Target, peptidylprolyl isomerase: MGVTKETITPGNGTNYPKPGDTVTMHYTGTLENGKKFDSSRDRNEYFVTKIGVGKVIKGWDEGVPQMSLGERAKLTITPDYGYGAAGVGNGLIPGNATLIFDVELIKIN

Starting nanobody, numbered sequentially like the target: QVQLQESGGGLVQPGGSLRLSCAASGTAIDSYGYGWYRQAPGKERELVASINILLFTYYAESVEGRFTISRDNVKNTLYLQMNSLKPEDTAMYYCRDSEYGSWGQGTQVTVSS

Predicted starting complex, target first:
Amino acid sequence: MGVTKETITPGNGTNYPKPGDTVTMHYTGTLENGKKFDSSRDRNEYFVTKIGVGKVIKGWDEGVPQMSLGERAKLTITPDYGYGAAGVGNGLIPGNATLIFDVELIKIN
Amino acid sequence: QVQLQESGGGLVQPGGSLRLSCAASGTAIDSYGYGWYRQAPGKERELVASINILLFTYYAESVEGRFTISRDNVKNTLYLQMNSLKPEDTAMYYCRDSEYGSWGQGTQVTVSS
Repeated sequence: MGVTKETITPGNGTNYPKPGDTVTMHYTGTLENGKKFDSSRDRNEYFVTKIGVGKVIKGWDEGVPQMSLGERAKLTITPDYGYGAAGVGNGLIPGNATLIFDVELIKIN
Repeated sequence: QVQLQESGGGLVQPGGSLRLSCAASGTAIDSYGYGWYRQAPGKERELVASINILLFTYYAESVEGRFTISRDNVKNTLYLQMNSLKPEDTAMYYCRDSEYGSWGQGTQVTVSS
């Protein structure tokens, strides 16, 4: 299962992040029931990370490289590609939760 | 209001290791993002590592592969494991939460033979 990407706004269709690339993004994360657990947009601050190298959850490491520059997409992430049975955030994300991320790929490197 | 107390610094030889601790009170450690910062004498304070509420991590290029940020929810404590220490890592180290931004007193790390 893992991660499924559904495009909201197409990117340029040519520039895709590779493992180790630095990506600049916005994201909003929700549970299947619609409860928001985090958003870079609420902080009005871009999120910057290296992708494909284990600095984020597996669903992002595999899902974000499927996005081209400028794309906004929904990533649906199964628990095993997210936080598993343990969850995170002292119950913010419960165990065995499917995660939905509205992500936007703003910059590569 | 979150209160943060750093500890675990000390004198260590090059190539050695230290683990810094940042004890949190006033809230659960996993309710916010956190970062470790450092400041050497005469230099600007720089972000060394951070971990957000989702456990997404960031590391400065100078420490990549040598330092690991983590947290222990039971002990309500943020950690910075520092391996393969170099003299350039000598600095006062601070932890800071992403929400409130107050600085503590810090803990001194000195890497010297």

All structures and outcomes here come from computation, and no affinity has been measured.

## Trial 1

The substitutions p.Asn52Val + p.Thr57Tyr alter CDR2 of the starting nanobody, which has no reliable pose to show what either residue touches. The predicted effect is negative. The variant also lacks a dependable pose, so contacts offer no explanation.

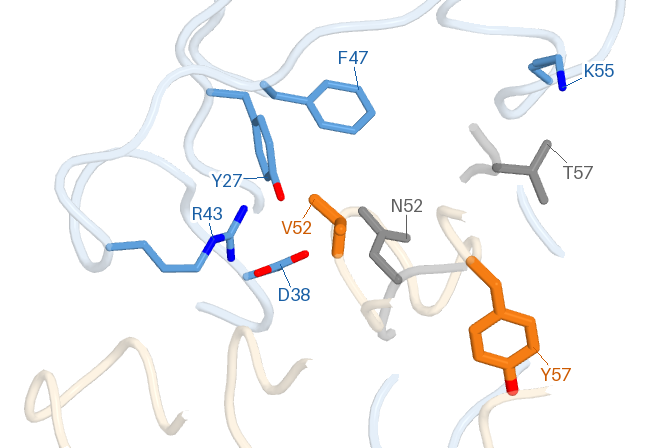
p.Asn52Val + p.Thr57Tyr near target Tyr27, Phe47 and Lys55, with old side chains gray, new ones orange and target residues blue. Only one of the repeated predictions is pictured each time, with dashes for its possible hydrogen bonds; the text follows the consensus of the predictions, so the two can differ.

## Trial 2

In CDR1, p.Ser31Thr adds a methyl group to a residue whose partners are unknown. Predicted affinity is about the same and the pose stays uncertain, so the starting design remains the parent sequence.

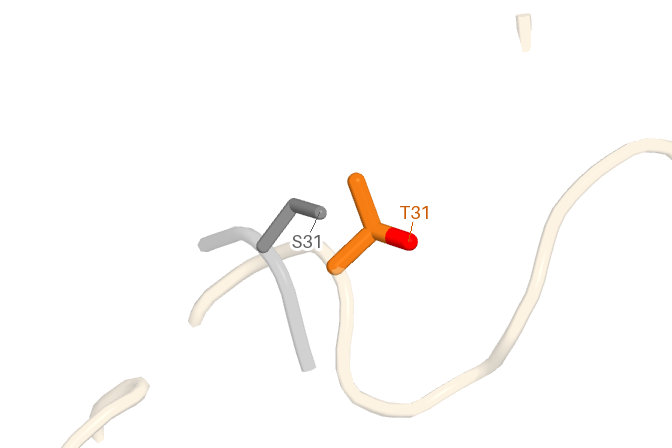
p.Ser31Thr, with no target residue close enough to draw.

## Trial 3

Next, p.Asp30Ile + p.Phe56Trp replaces a CDR1 acid and a CDR2 aromatic, neither with established contacts. Predicted affinity is higher, and both enter the parent sequence.

A credible pose emerges. Trp56 packs against target Tyr27, Phe47, Val56, Trp60 and Phe101 and hydrogen-bonds to target Tyr83, while Ile30 only grazes target Gly89 and Asn90. A large indole with a polar NH plausibly suits this aromatic pocket, though the pair cannot separate the two contributions.

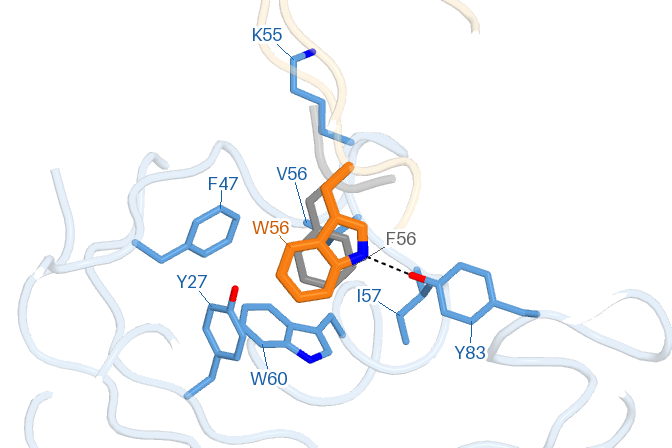
p.Phe56Trp among target Tyr27, Phe47, Val56, Trp60 and Tyr83.

## Trial 4

This trial combines p.Ile30Ser + p.Tyr58Met + p.Ser98Tyr. Ile30 skims target Gly89 and Asn90, while Tyr58 (CDR2) and Ser98 (CDR3) have no consistent partners. The predicted effect is positive, and all three carry forward.

The pose shifts. Met58 rests on target Phe47 and Val48, Tyr98 lies against target Arg43, and Ser30 keeps the light loop contact. Binder framework Tyr37 gains packing and a hydrogen bond with target Glu45, and binder Asn52 bonds to target Tyr27. Binder Tyr32 and Leu54 lose contact with target Asp38. Flexible methionine on a hydrophobic strand and an aromatic ring beside arginine could both help.

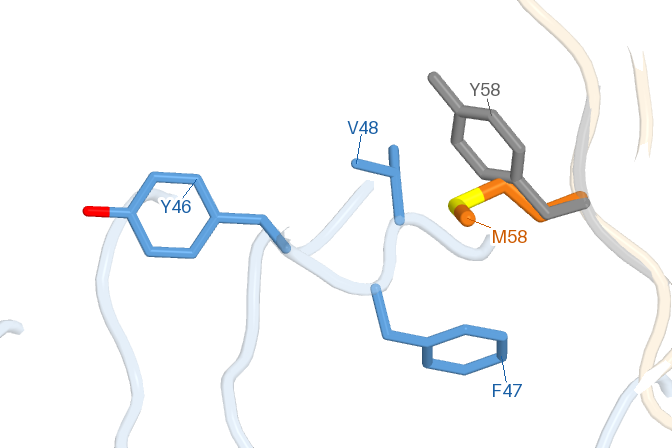
p.Tyr58Met beside target Tyr46, Phe47 and Val48, with the old binder laid onto the new pose.

## Trial 5

The pair p.Leu54Lys + p.Arg96Leu moves a positive charge from CDR3 to CDR2. Leu54 packs against target Phe37, Tyr83 and Phe101, its backbone hydrogen-bonding to Tyr83; Arg96 just brushes target Glu45. Predicted affinity is much lower, with no trustworthy pose. Burying lysine among aromatic rings is probably costly, although losing arginine near an acid may contribute.

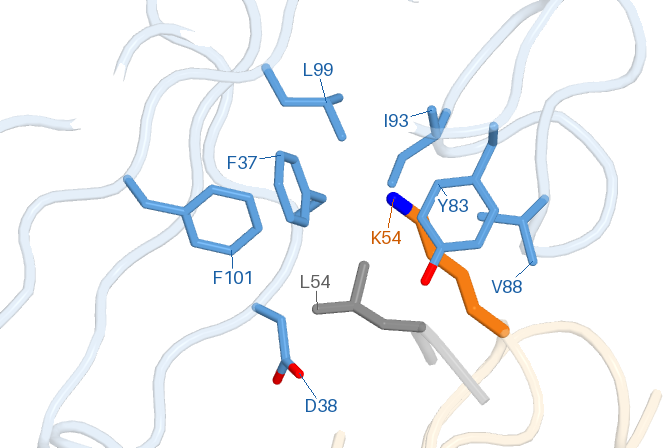
p.Leu54Lys laid onto the earlier pose, near target Phe37, Tyr83 and Phe101.

## Trial 6

With p.Asn52Pro + p.Tyr98Gln, the residues replaced are a hydrogen-bond partner of target Tyr27 and the ring against target Arg43. The predicted effect is strongly negative, and the pose becomes uncertain. Proline lacks a polar side chain and restricts the backbone, while glutamine offers no aromatic face; either could matter.

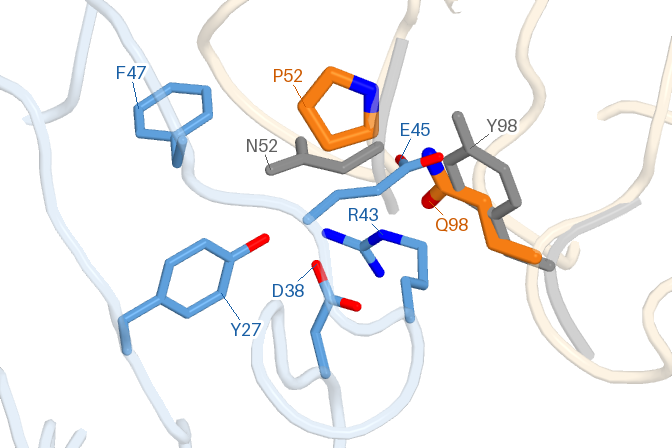
p.Asn52Pro + p.Tyr98Gln laid onto the earlier pose, near target Tyr27 and Arg43.

## Trial 7

Here p.Ser30Asn + p.Leu54Tyr + p.Tyr98Arg changes the residues lightly touching target Gly89 and Asn90, packing by target Phe37, and lying against target Arg43, respectively. Predicted affinity falls sharply, and no reliable pose remains. Tyrosine may crowd the leucine's space, and Arg98 could repel the target arginine.

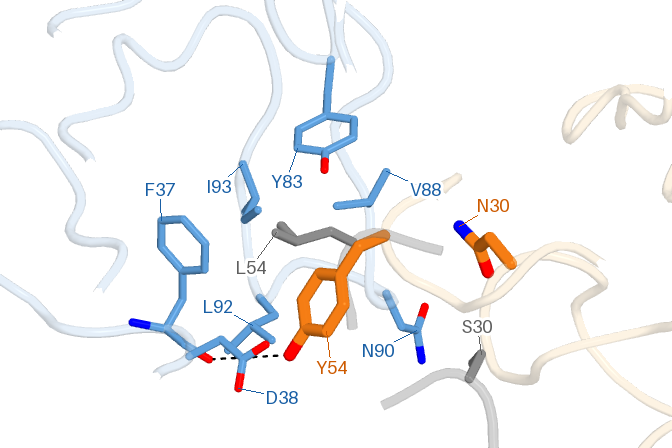
p.Leu54Tyr and p.Ser30Asn near target Phe37, Tyr83 and Asn90.

## Trial 8

On its own, p.Trp56Phe restores the starting residue. Trp56 currently packs against target Phe47, Val56, Ile57, Trp60 and Phe101 and hydrogen-bonds to target Tyr83. Predicted affinity is far lower.

Phe56 keeps most of the packing but loses Phe101 and the bond to Tyr83. This isolates the tryptophan's value, which likely comes from its greater reach and its ring NH.

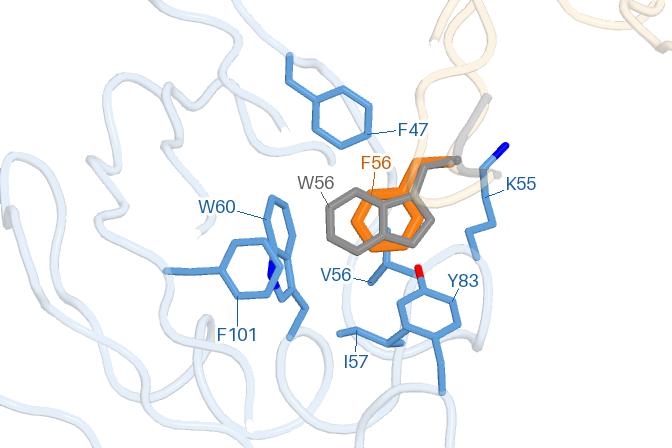
p.Trp56Phe among target Phe47, Trp60, Tyr83 and Phe101.

## Trial 9

The substitution p.Thr57Ile removes a CDR2 hydroxyl from a residue in slight contact with target Phe47 and Lys55. The predicted effect is positive, so it joins the parent sequence. Binder Ile57 has no persistent target partner, leaving the gain unexplained by its contacts. It might help shape the loop.

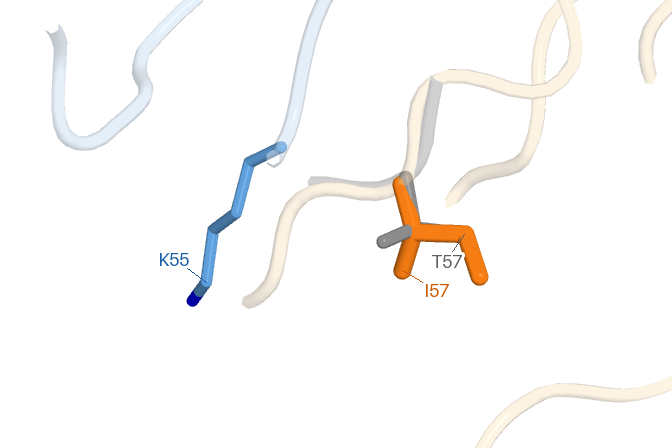
p.Thr57Ile near target Lys55.

## Trial 10

In p.Ser31Asp + p.Leu54Phe + p.Tyr98Phe, the old residues respectively hydrogen-bond to target Asn90, sit among target Phe37, Tyr83 and Phe101, and pack against target Arg43. A large drop in predicted affinity follows, without a dependable pose. Crowding at position 54 is one possibility, but the other substitutions confound it.

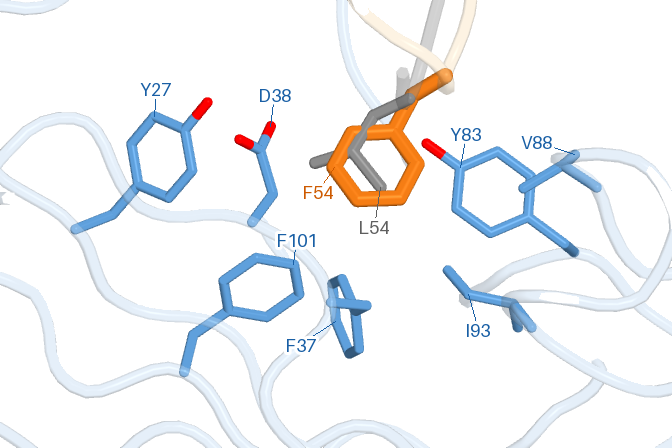
p.Leu54Phe near target Phe37, Tyr83 and Phe101.

## Trial 11

The set p.Ser30Ala + p.Trp56Leu + p.Tyr98Phe changes Ser30, now hydrogen-bonded to target Asn90, along with the pocket tryptophan and the ring on target Arg43. The predicted effect is strongly negative, and the pose is unresolved. Leucine cannot match the indole's size or hydrogen bond, making position 56 the likeliest cause.

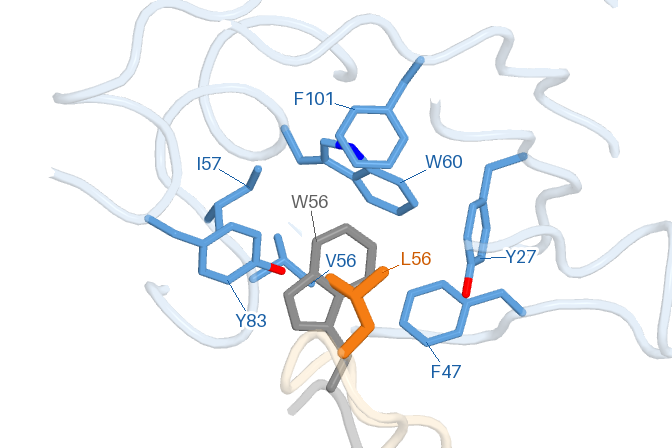
p.Trp56Leu among target Phe47, Trp60, Tyr83 and Phe101.

## Trial 12

Within CDR2, p.Asn52Gln + p.Met58Glu lengthens the partner of target Tyr27 and puts a charge on the residue covering target Phe47 and Val48. Predicted affinity is much lower, with no credible pose. Glutamine may misplace the amide, and glutamate probably suits the hydrophobic patch poorly.

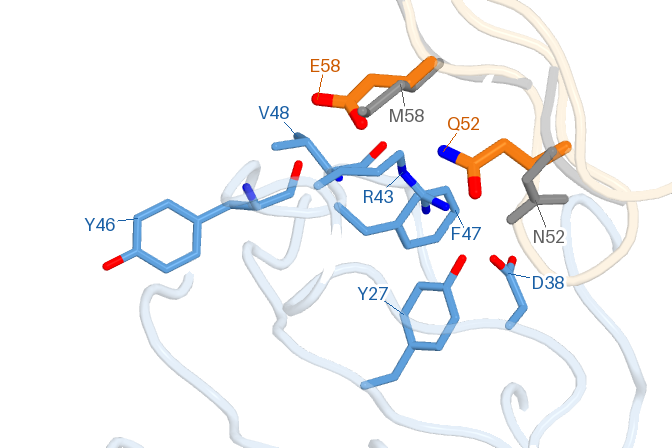
p.Asn52Gln + p.Met58Glu laid onto the earlier pose, near target Tyr27, Phe47 and Val48.

## Trial 13

The combination p.Ser30Pro + p.Ser31Leu + p.Asn52Ser replaces both serines bonded to target Asn90 and the asparagine bonded to target Tyr27. Its predicted effect is strongly negative.

A pose survives, but Pro30 and Leu31 have no lasting contacts, and Ser52 only grazes target Tyr27 and Asp38. Binder Tyr32, Leu54 and Trp56 gain packing on target Leu92, Asp38 and Tyr27, respectively, which apparently cannot offset the lost hydrogen bonds.

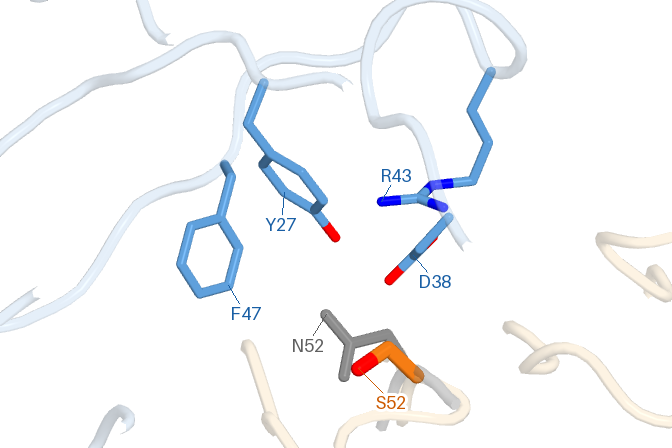
p.Asn52Ser near target Tyr27 and Asp38.

## Trial 14

In CDR3, p.Glu99Leu + p.Gly101Leu replaces residues that have no regular target contact. Predicted affinity is higher, and both are kept in the parent sequence. Leu99 still has no steady partner, and Leu101 only brushes target Asp42 and Arg43. Such sparse contacts explain little; altered loop shape or charge could be responsible.

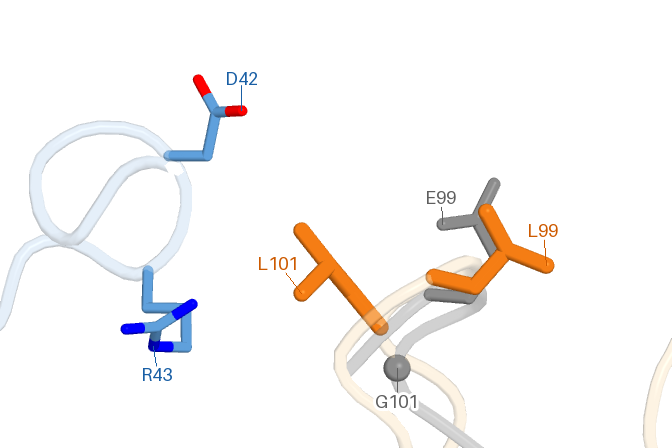
p.Glu99Leu + p.Gly101Leu near target Asp42 and Arg43.

## Trial 15

The substitution p.Ser31Thr returns, this time with Ser31 hydrogen-bonded to target Asn90. The predicted effect is neutral, and serine stays. Thr31 retains the bond, suggesting that either small hydroxyl side chain serves.

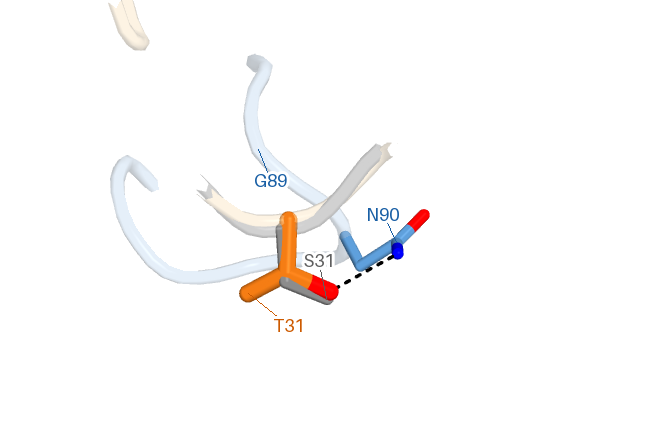
p.Ser31Thr beside target Gly89 and Asn90.

## Trial 16

With p.Ser30Arg + p.Tyr98Phe, a hydrogen-bond partner of target Asn90 grows and the ring on target Arg43 loses its hydroxyl. Predicted affinity is essentially unchanged, and neither is adopted. Arg30 merely skims target Gly89 and Asn90, while Phe98 still packs on Arg43. Both Ser30's bond and Tyr98's hydroxyl appear dispensable.

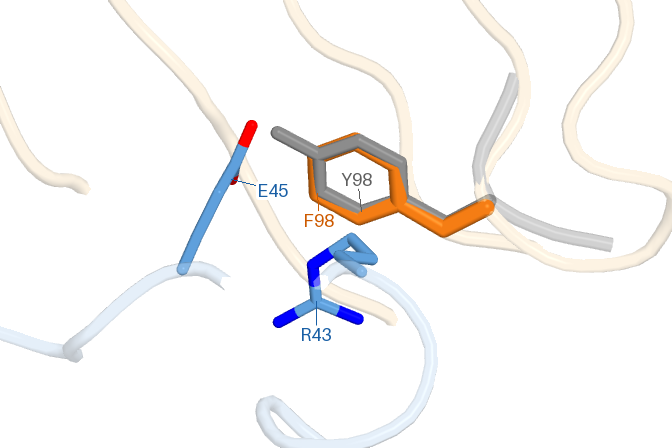
p.Tyr98Phe beside target Arg43 and Glu45.

## Trial 17

Next comes p.Ala28Ser + p.Tyr34Phe + p.Leu55Glu. In CDR1, Ala28 lightly touches target Asn90 and Tyr34 has no stable partner; in CDR2, Leu55 packs on target Val88. Predicted affinity holds about level, so the parent sequence stands.

Ser28 and Phe34 make no consistent contacts, and Glu55 still packs on Val88. Its methylenes may supply that contact while the charge stays in solvent.

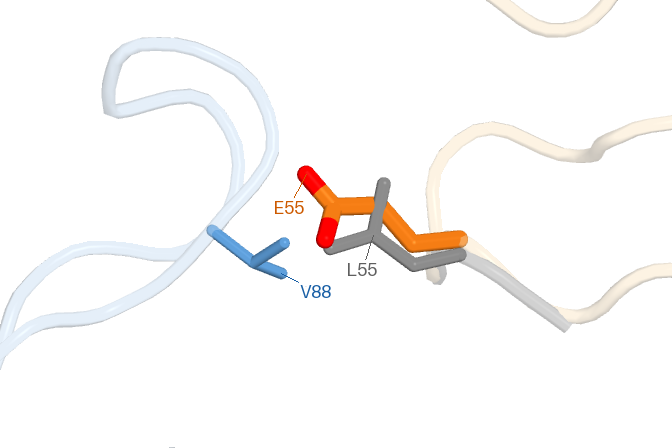
p.Leu55Glu beside target Val88.

## Trial 18

The pair p.Leu54Phe + p.Tyr98Phe changes the leucine among target Phe37, Tyr83 and Phe101 and the tyrosine on target Arg43. Predicted affinity is far lower, and the pose is no longer reliable. Since Phe98 is tolerated in trial 16, Phe54 is the probable cause: hydrophobicity alone seems insufficient where a rigid ring may not fit.

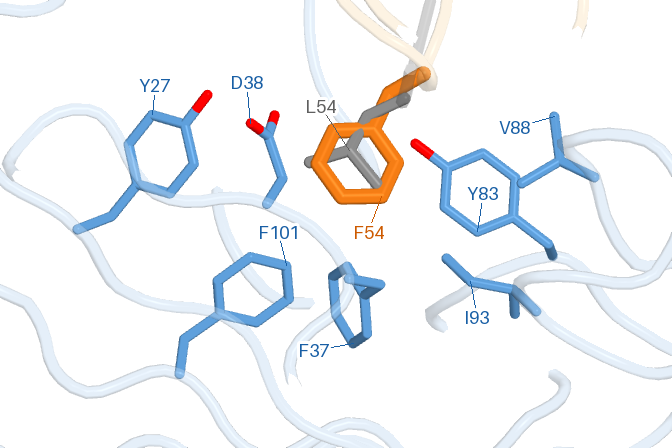
p.Leu54Phe among target Phe37, Tyr83, Ile93 and Phe101.

## Trial 19

This trial applies p.Ile53Phe + p.Trp56Asp + p.Tyr98Phe. Ile53 (CDR2) packs on target Asp38, Gly89 and Leu92, Trp56 fills the aromatic pocket, and Tyr98 meets target Arg43. The predicted effect is strongly negative, leaving no convincing pose. A small, charged aspartate would leave the pocket underfilled and be costly to bury, which could mask any effect of Phe53.

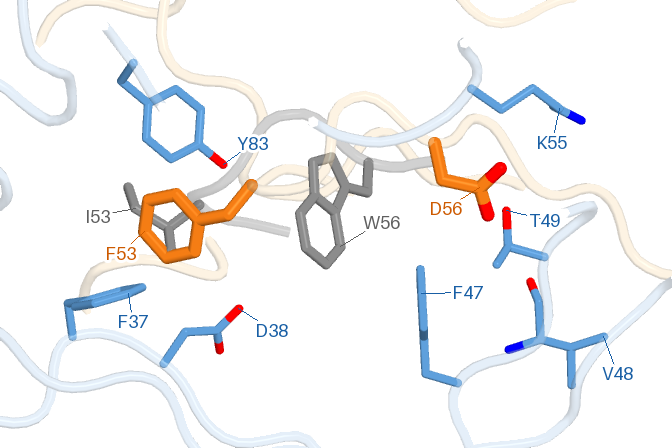
p.Trp56Asp and p.Ile53Phe near target Asp38, Phe47 and Tyr83.

## What the predictions favor

The best design, from trial 14, has a confidently modelled interface and much higher predicted affinity than the start. It carries p.Asp30Ser + p.Phe56Trp + p.Thr57Ile + p.Tyr58Met + p.Ser98Tyr + p.Glu99Leu + p.Gly101Leu.

Final sequence: QVQLQESGGGLVQPGGSLRLSCAASGTAISSYGYGWYRQAPGKERELVASINILLWIMYAESVEGRFTISRDNVKNTLYLQMNSLKPEDTAMYYCRDYLYLSWGQGTQVTVSS

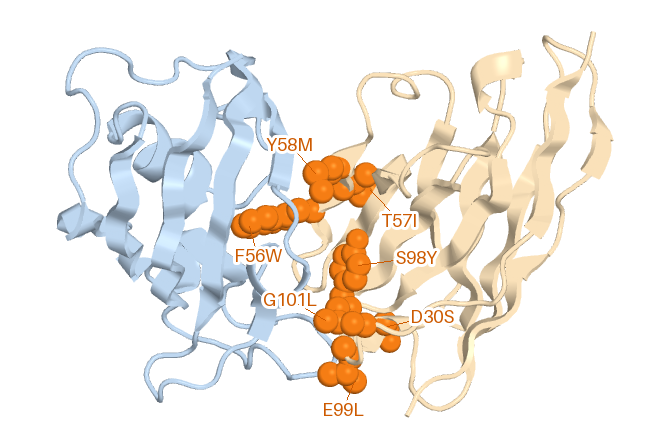
The final complex, with the target pale blue, the binder pale orange and side chains that differ from the start as orange spheres.

The predictions favor a CDR2 that fits the target's aromatic pocket closely. The clearest preference is for binder Trp56, which reaches target Phe101 and hydrogen-bonds to target Tyr83. Leucine appears to suit binder position 54, flanked by Ile53 on target Asp38, Gly89 and Leu92. Binder Asn52 supplies a short amide for target Tyr27, and Met58 covers target Phe47 and Val48.

Around this core, the models favor serine or threonine at binder 31 for target Asn90, an aromatic ring at binder 98 for target Arg43, and framework Tyr37 for target Glu45. Binder Ile57 and the Leu99/Leu101 pair raise predicted affinity despite little direct contact, while positions 28, 30, 34 and 55 tolerate some change.

The main thing to avoid is a smaller residue at binder 56. Rings or lysine at 54, an acid at 58 and replacements for Asn52 also look unfavorable, though that evidence comes from combined substitutions.